Client: The target is Halobacterial output domain-containing protein: MAKANTSYDGGGPDDTFRRATEAVKRRGGDALRVVFRYDPNGVDVRYVDERRLEEDLLPRIHQLRERALELGDATEDTEVDAHGDVETLLAVHEDAAVLFLLVTPDEGLVAVHDRTDEPFDGDLL

The starting binder is: MDREEIEEYIKERLKGVTVSNKSILRAILYIIAQLVLKEFAKDSDDYMEIKSIVSEILEEIIEALQ

Predicted structure:
Amino acid sequence: MAKANTSYDGGGPDDTFRRATEAVKRRGGDALRVVFRYDPNGVDVRYVDERRLEEDLLPRIHQLRERALELGDATEDTEVDAHGDVETLLAVHEDAAVLFLLVTPDEGLVAVHDRTDEPFDGDLL
Amino acid sequence: MDREEIEEYIKERLKGVTVSNKSILRAILYIIAQLVLKEFAKDSDDYMEIKSIVSEILEEIIEALQ
Repeated sequence: MAKANTSYDGGGPDDTFRRATEAVKRRGGDALRVVFRYDPNGVDVRYVDERRLEEDLLPRIHQLRERALELGDATEDTEVDAHGDVETLLAVHEDAAVLFLLVTPDEGLVAVHDRTDEPFDGDLL
Repeated sequence: MDREEIEEYIKERLKGVTVSNKSILRAILYIIAQLVLKEFAKDSDDYMEIKSIVSEILEEIIEALQ
């Protein structure tokens, strides 16, 4: 009873994504707009900045999911992730910075940051 | 006003989306409500009626996911 139930209580993959979400939230601060987990079946939205809700939120999330899956396929084909390491990619745009955490070839975490309110933009952009 | 048409619009917007908690669900449903009002409320007379229909549908969604 105790050993089997204890081994399932908090060490699973969901705990990994929960901790990654918390780390991303600390790093992004007030600039963070949305965090979601993705896989081939869809998305799991983990954080939204309710102060900056935009009508294109869901379409943007789906577009970023498709982009993340494309990136995952590309890294798998090059054998870059032979050890199962998490790959981190940052795409910086004029208005936003998007962090991709590629956990497996087809699942990971995406974080979108607003550049107008954070250090990226305050330096010179 | 055709409630079924509004329900189908909302259903399509939620396809493939799950959320980790109730606060996020409400944020997403708020966005969808705004989209429904833009799509279906053609004048001020329709606005309150559509808002009522949307509110009923969204409450049903929240209850179904509990």

Consultant: All structures and binding changes here are computed predictions, not laboratory measurements.

Client: In the first trial, binder Gly16 hydrogen-bonds to target Val43, Val19 grazes target Asp44 and Val45, and Lys38 salt-bridges target Glu55. Gly16Val, Val19Trp and Lys38Asn: good idea or bad?

Consultant: Bad; predicted binding drops sharply. No reliable pose emerges, so the mutations' separate effects are unknown.

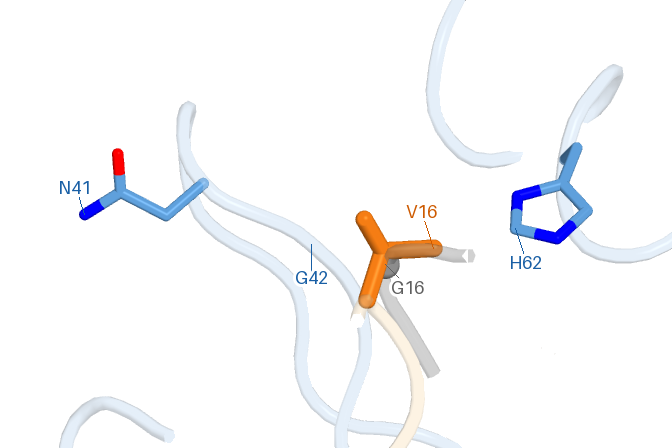
Gly16Val near target Asn41, Gly42 and His62, with the old side chain gray, the new orange and target residues blue. The close-ups each come from a single predicted structure, whose polar contacts are dashed; the discussion ignores those that don't recur across predictions.

Client: Binder Ala27 touches target Glu50 and Leu53; Ile31 touches Leu53, Glu55 and Leu57; Leu35 touches Glu55. Would Ala27Val, Ile31Phe and Leu35Phe help or hurt?

Consultant: Hurt, by prediction. The pose becomes uncertain; three enlargements together may crowd this helix face.

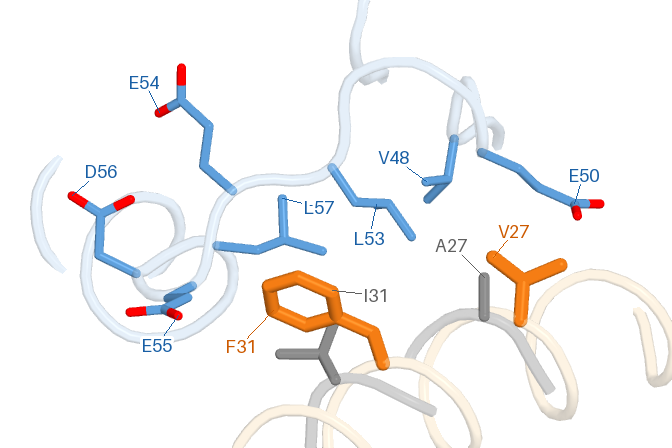
Ile31Phe and Ala27Val near target Glu50, Leu53 and Leu57.

Client: Binder Gln34 only brushes target Glu55. Should we expect improvement from Gln34Leu?

Consultant: Yes, improvement is expected, and this becomes the parent sequence. Leu34 rests against target Glu55, probably suiting that side chain's nonpolar stem, though contacts also shift elsewhere.

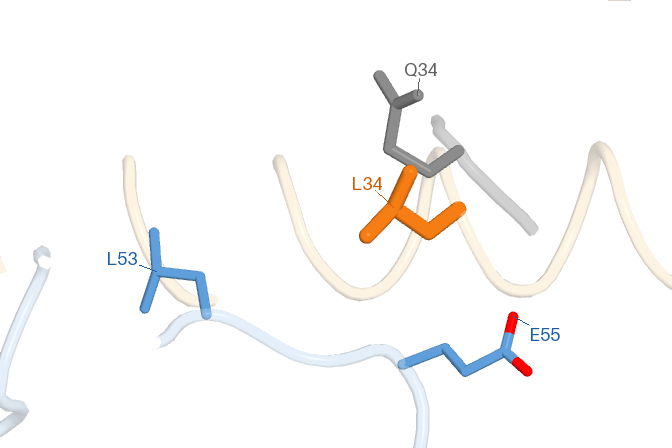
Gln34Leu beside target Leu53 and Glu55.

Client: Binder Arg13 grazes target Leu58 and His62, Ile24 touches Val45 and Arg46, and Ile32 touches Leu58. Would Arg13Trp, Ile24Val and Ile32Leu hurt the grip?

Consultant: No, predicted binding holds steady; the parent sequence stays. Trp13 lies against target Leu58, Pro59 and His62, and Val24 against Val45 and Tyr47, while Leu32 nearly loses Leu58. Gains and losses may cancel.

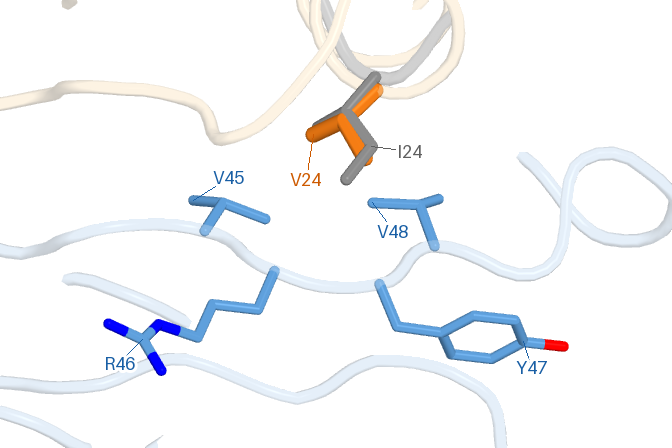
Ile24Val near target Val45, Arg46 and Tyr47.

Client: Binder Thr18 pairs its backbone with target Val43 and Val45 and hydrogen-bonds to Asp44. How does Thr18Arg affect the favorability of binding?

Consultant: It is essentially unaffected in the predictions, so Thr18 stays. Arginine keeps the strand pairing and swaps threonine's other hydrogen bonds for a salt bridge to target Asp39, apparently an even trade.

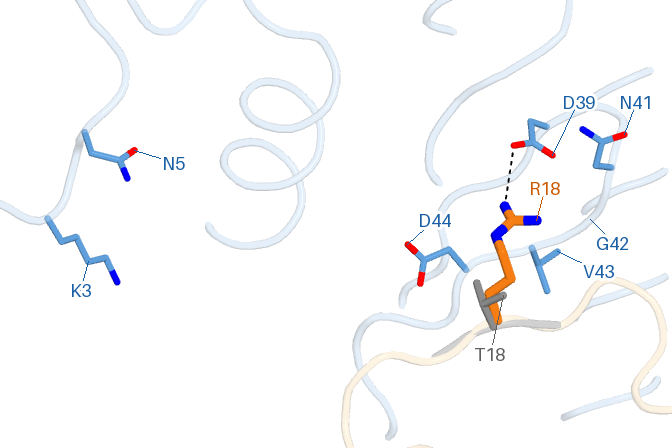
Thr18Arg near target Asp39, Val43 and Asp44.

Client: Binder Tyr30 touches target Leu53, and Leu35 touches Glu55 and Pro59. Tyr30Arg and Leu35Ala, plus Thr18Arg on the paired strand: good idea or bad?

Consultant: Good; predicted affinity rises, and all three are kept. Arg18 salt-bridges target Asp39, Arg30 bridges Glu50 while retaining Leu53, and Ala35 still touches Glu55. Positive charge plausibly suits this acidic surface, but Thr18Arg alone is neutral, so the gain seems to need at least one companion mutation.

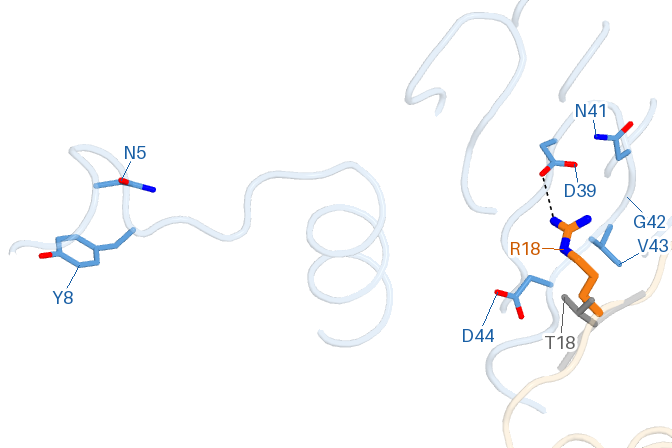
Thr18Arg near target Tyr8, Asp39 and Asp44.

Client: Binder Arg18 now bridges target Asp39, and Ile28 touches Val45 and Leu58. Would Arg18Tyr and Ile28Met help or hurt?

Consultant: Hurt badly, the predictions say. Tyr18 keeps the backbone pairing and meets target Lys3 but loses the bridge; Met28 adds target Val48. Lost charge or an awkward methionine fit could be responsible.

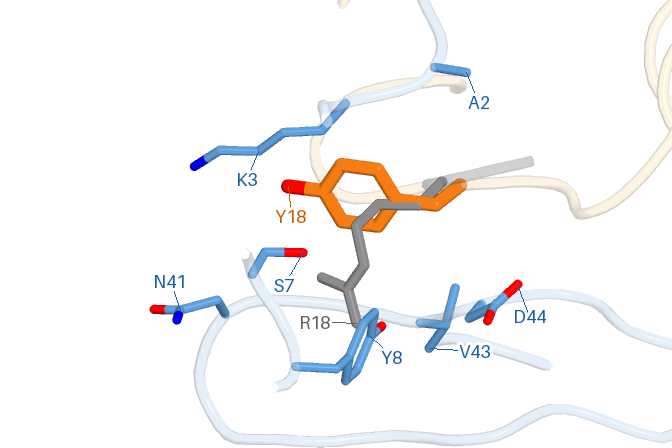
Arg18Tyr near target Lys3, Val43 and Asp44.

Client: Binder Arg13 hydrogen-bonds to target Glu55's backbone and touches Pro59. Should Arg13Gln improve things?

Consultant: No, expect no meaningful change; Arg13 stays. Glutamine only skims target Leu58, Pro59 and His62, suggesting that arginine's contacts contribute little.

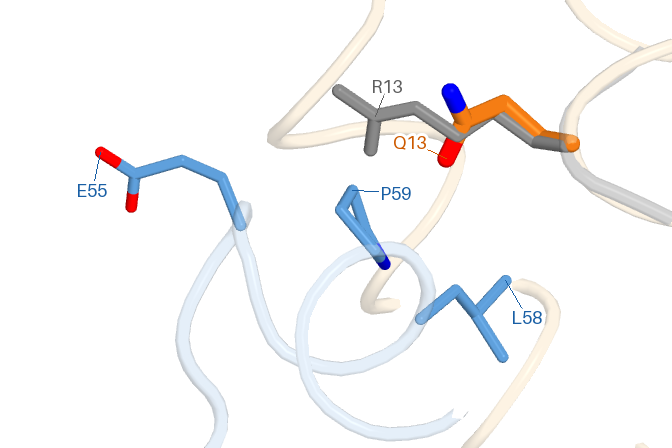
Arg13Gln near target Glu55, Leu58 and Pro59.

Client: Binder Ile31 touches target Leu53, Glu55 and Leu57, while binder Leu65 has no lasting contact. Would Ile31Val and Leu65Tyr weaken the grip?

Consultant: No, the modelled grip improves, and both join the parent sequence. Val31 keeps the same partners and Tyr65 gains none, so contacts don't explain the gain.

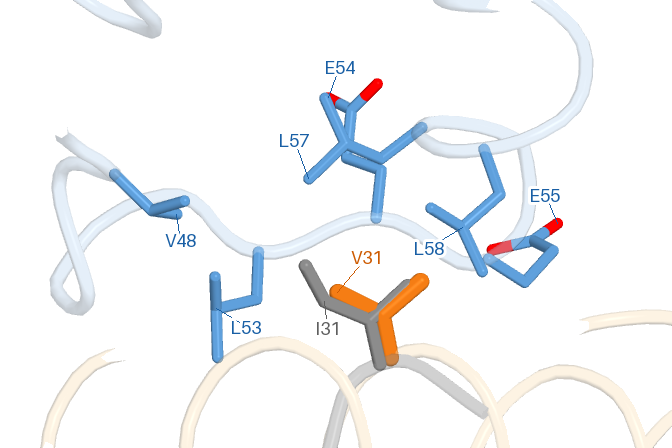
Ile31Val near target Leu53, Glu55 and Leu57.

Client: Binder Lys15 hardly reaches target His62. What does Lys15Ala do to the favorability of binding?

Consultant: Little, by prediction, and it isn't kept. Alanine is equally peripheral, which probably explains that.

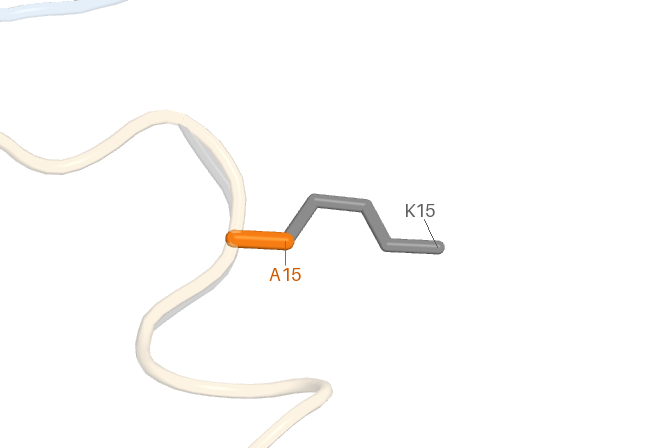
Lys15Ala, with no target residue close enough to draw.

Client: Binder Val19 grazes target Asp44 and Val45, Ala27 touches Val48 and Glu50, and Lys38 bridges Glu55. Val19Ser, Ala27Val and Lys38Met: good idea or bad?

Consultant: Bad; predicted binding falls steeply, leaving no dependable pose. Methionine cannot form the salt bridge, and serine may destabilize the binder's strand, but no mutation is isolated.

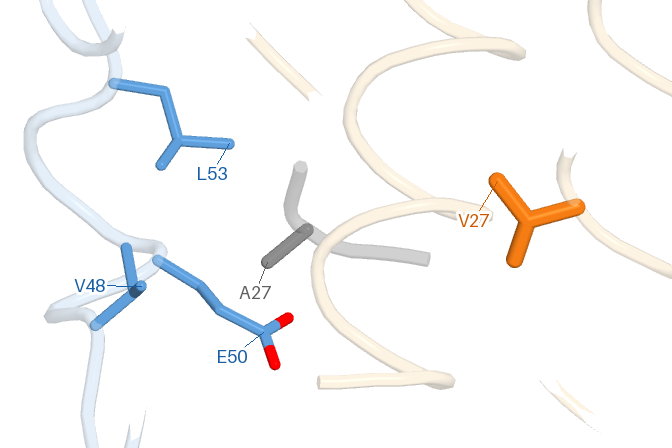
Ala27Val laid onto the earlier design's pose, near target Val48, Glu50 and Leu53.

Client: Binder Arg13 contacts target Glu55 and Pro59, Val17 touches Val43, and Ser20 brushes Asp44 and Val45. Would Arg13Asp, Val17Met and Ser20Ile help or hurt?

Consultant: They are predicted to hurt greatly. Asp13 merely grazes target Leu58 and His62, although Met17 adds Leu58 and Ile20 meets Arg46. Since glutamine is tolerated at 13, negative charge near target Glu55 or bulk along the strand seems a likelier cause than losing arginine.

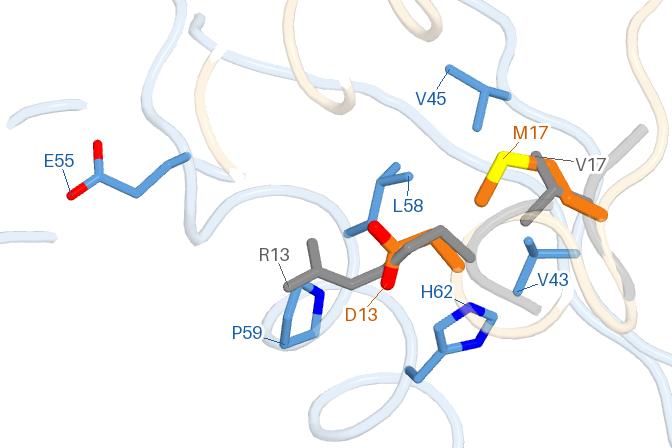
Val17Met and Arg13Asp near target Val43, Glu55 and Leu58.

Client: Binder Ile24 touches target Val45 and Arg46. Should Ile24Val alone improve binding?

Consultant: No, expect about the same; the parent sequence stays. Val24 keeps only target Val45, while binder Ser20 gains a backbone bond to Val45 and contact with Arg46, perhaps compensating.

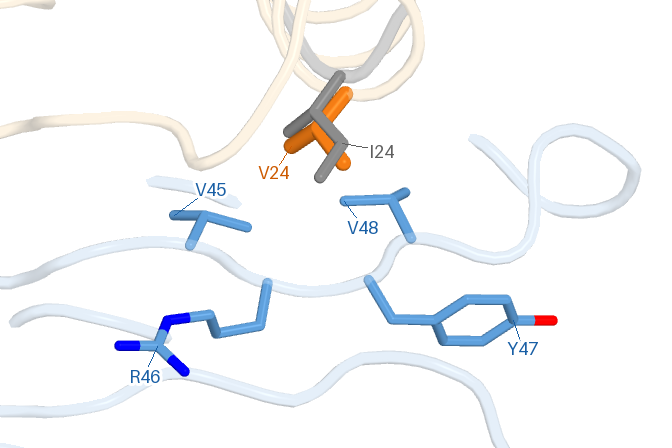
Ile24Val beside target Val45 and Arg46.

Client: Binder Ser20 skims target Asp44 and Val45, Ile24 touches Val45 and Arg46, and Ala27 touches Val48 and Glu50. Would Ser20Ala, Ile24Val and Ala27Leu hurt the grip?

Consultant: No, predicted binding improves, and all three carry forward. Ala20's backbone hydrogen-bonds to target Asp44 and Val45, and the residue leans on Arg46. Val24 keeps Val45 and Leu27 covers Val48 and Glu50, though binder Ser23 loses its bond to Glu50. With Ile24Val neutral alone, better strand pairing or fuller packing at 27 may explain the gain.

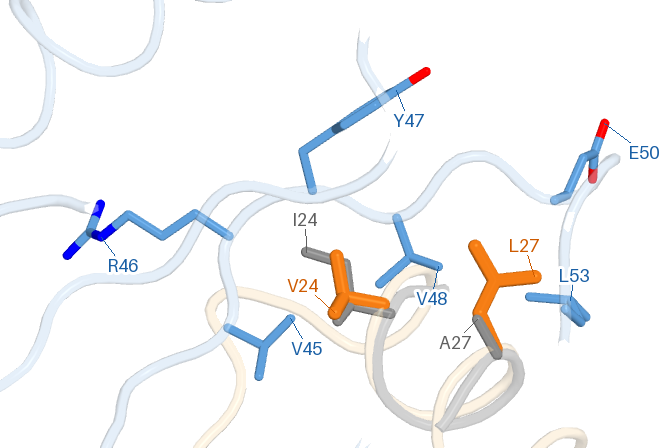
Ile24Val and Ala27Leu near target Val45, Val48 and Glu50.

Client: Binder Leu27 covers target Val48 and Glu50, and Ile28 touches Val45 and Leu58. How do Leu27Ile and Ile28Pro affect the favorability of binding?

Consultant: It goes far down in the predictions, with no trustworthy pose. Proline probably disrupts the helix, and isoleucine's branching near the backbone may contribute.

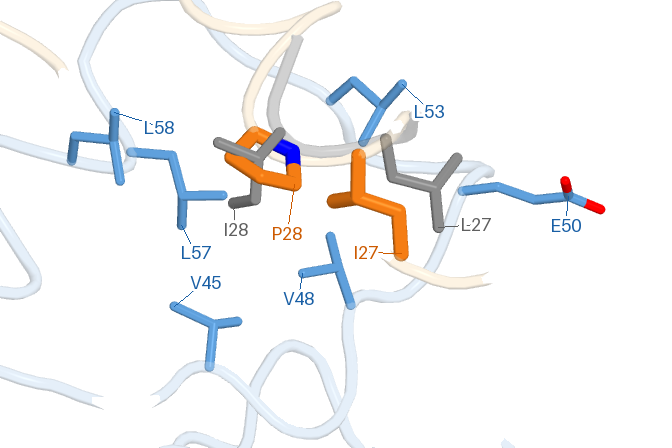
Leu27Ile and Ile28Pro laid onto the earlier design's pose, near target Val45, Val48 and Leu58.

Client: Binder Arg30 touches target Leu53, Leu34 spans Leu53, Glu54 and Glu55, and Lys38 bridges Glu55. Arg30Trp, Leu34Phe and Lys38Glu: good idea or bad?

Consultant: Bad; predicted binding drops. Trp30 retains target Leu53, but Phe34 loses steady contact and Glu38 sits close to target Glu55. Lost packing and charge repulsion are plausible causes.

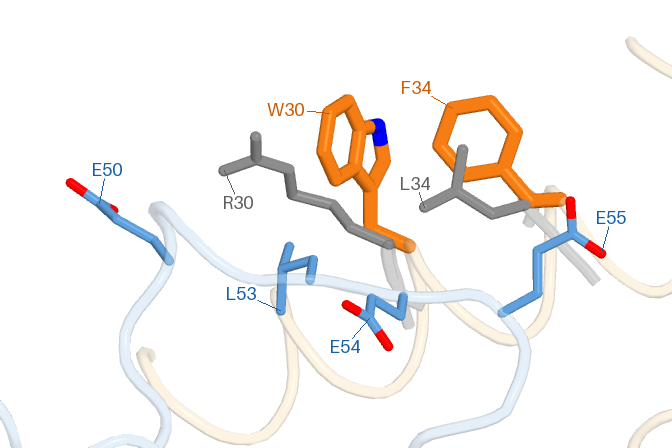
Leu34Phe and Arg30Trp near target Leu53, Glu54 and Glu55.

Client: Which design comes out best?

Consultant: The parent sequence that gains Ser20Ala, Ile24Val and Ala27Leu, predicted to bind far better than the start: MDREEIEEYIKERLKGVRVANKSVLRLILRVIALAVLKEFAKDSDDYMEIKSIVSEILEEIIEAYQ

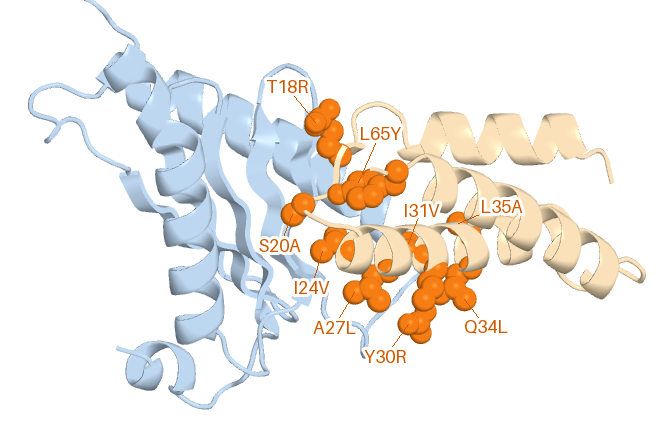
The final complex, target pale blue and binder pale orange, with side chains that differ from the start as orange spheres.

Client: What does this target want from a binder?

Consultant: The predictions favor backbone pairing from binder Gly16, Arg18 and Ala20 to target Val43 through Val45. Beside that, they favor aliphatic side chains at binder 17, 24, 27, 28, 31, 32 and 34, covering target Val43, Val45, Val48, Leu53, Leu57 and Leu58. Leu34 is the only gain shown in isolation. Positive residues at binder 18, 30 and 38 seem to suit the acidic surroundings, though only Lys38's bridge to target Glu55 persists in the final model.

They disfavor combinations with proline at binder 28, acids at 13 or 38, phenylalanine at 31, 34 or 35, valine or isoleucine at 27, or bulkier hydrophobic residues along 16 to 20. Each warning comes from grouped mutations, so individual blame remains uncertain.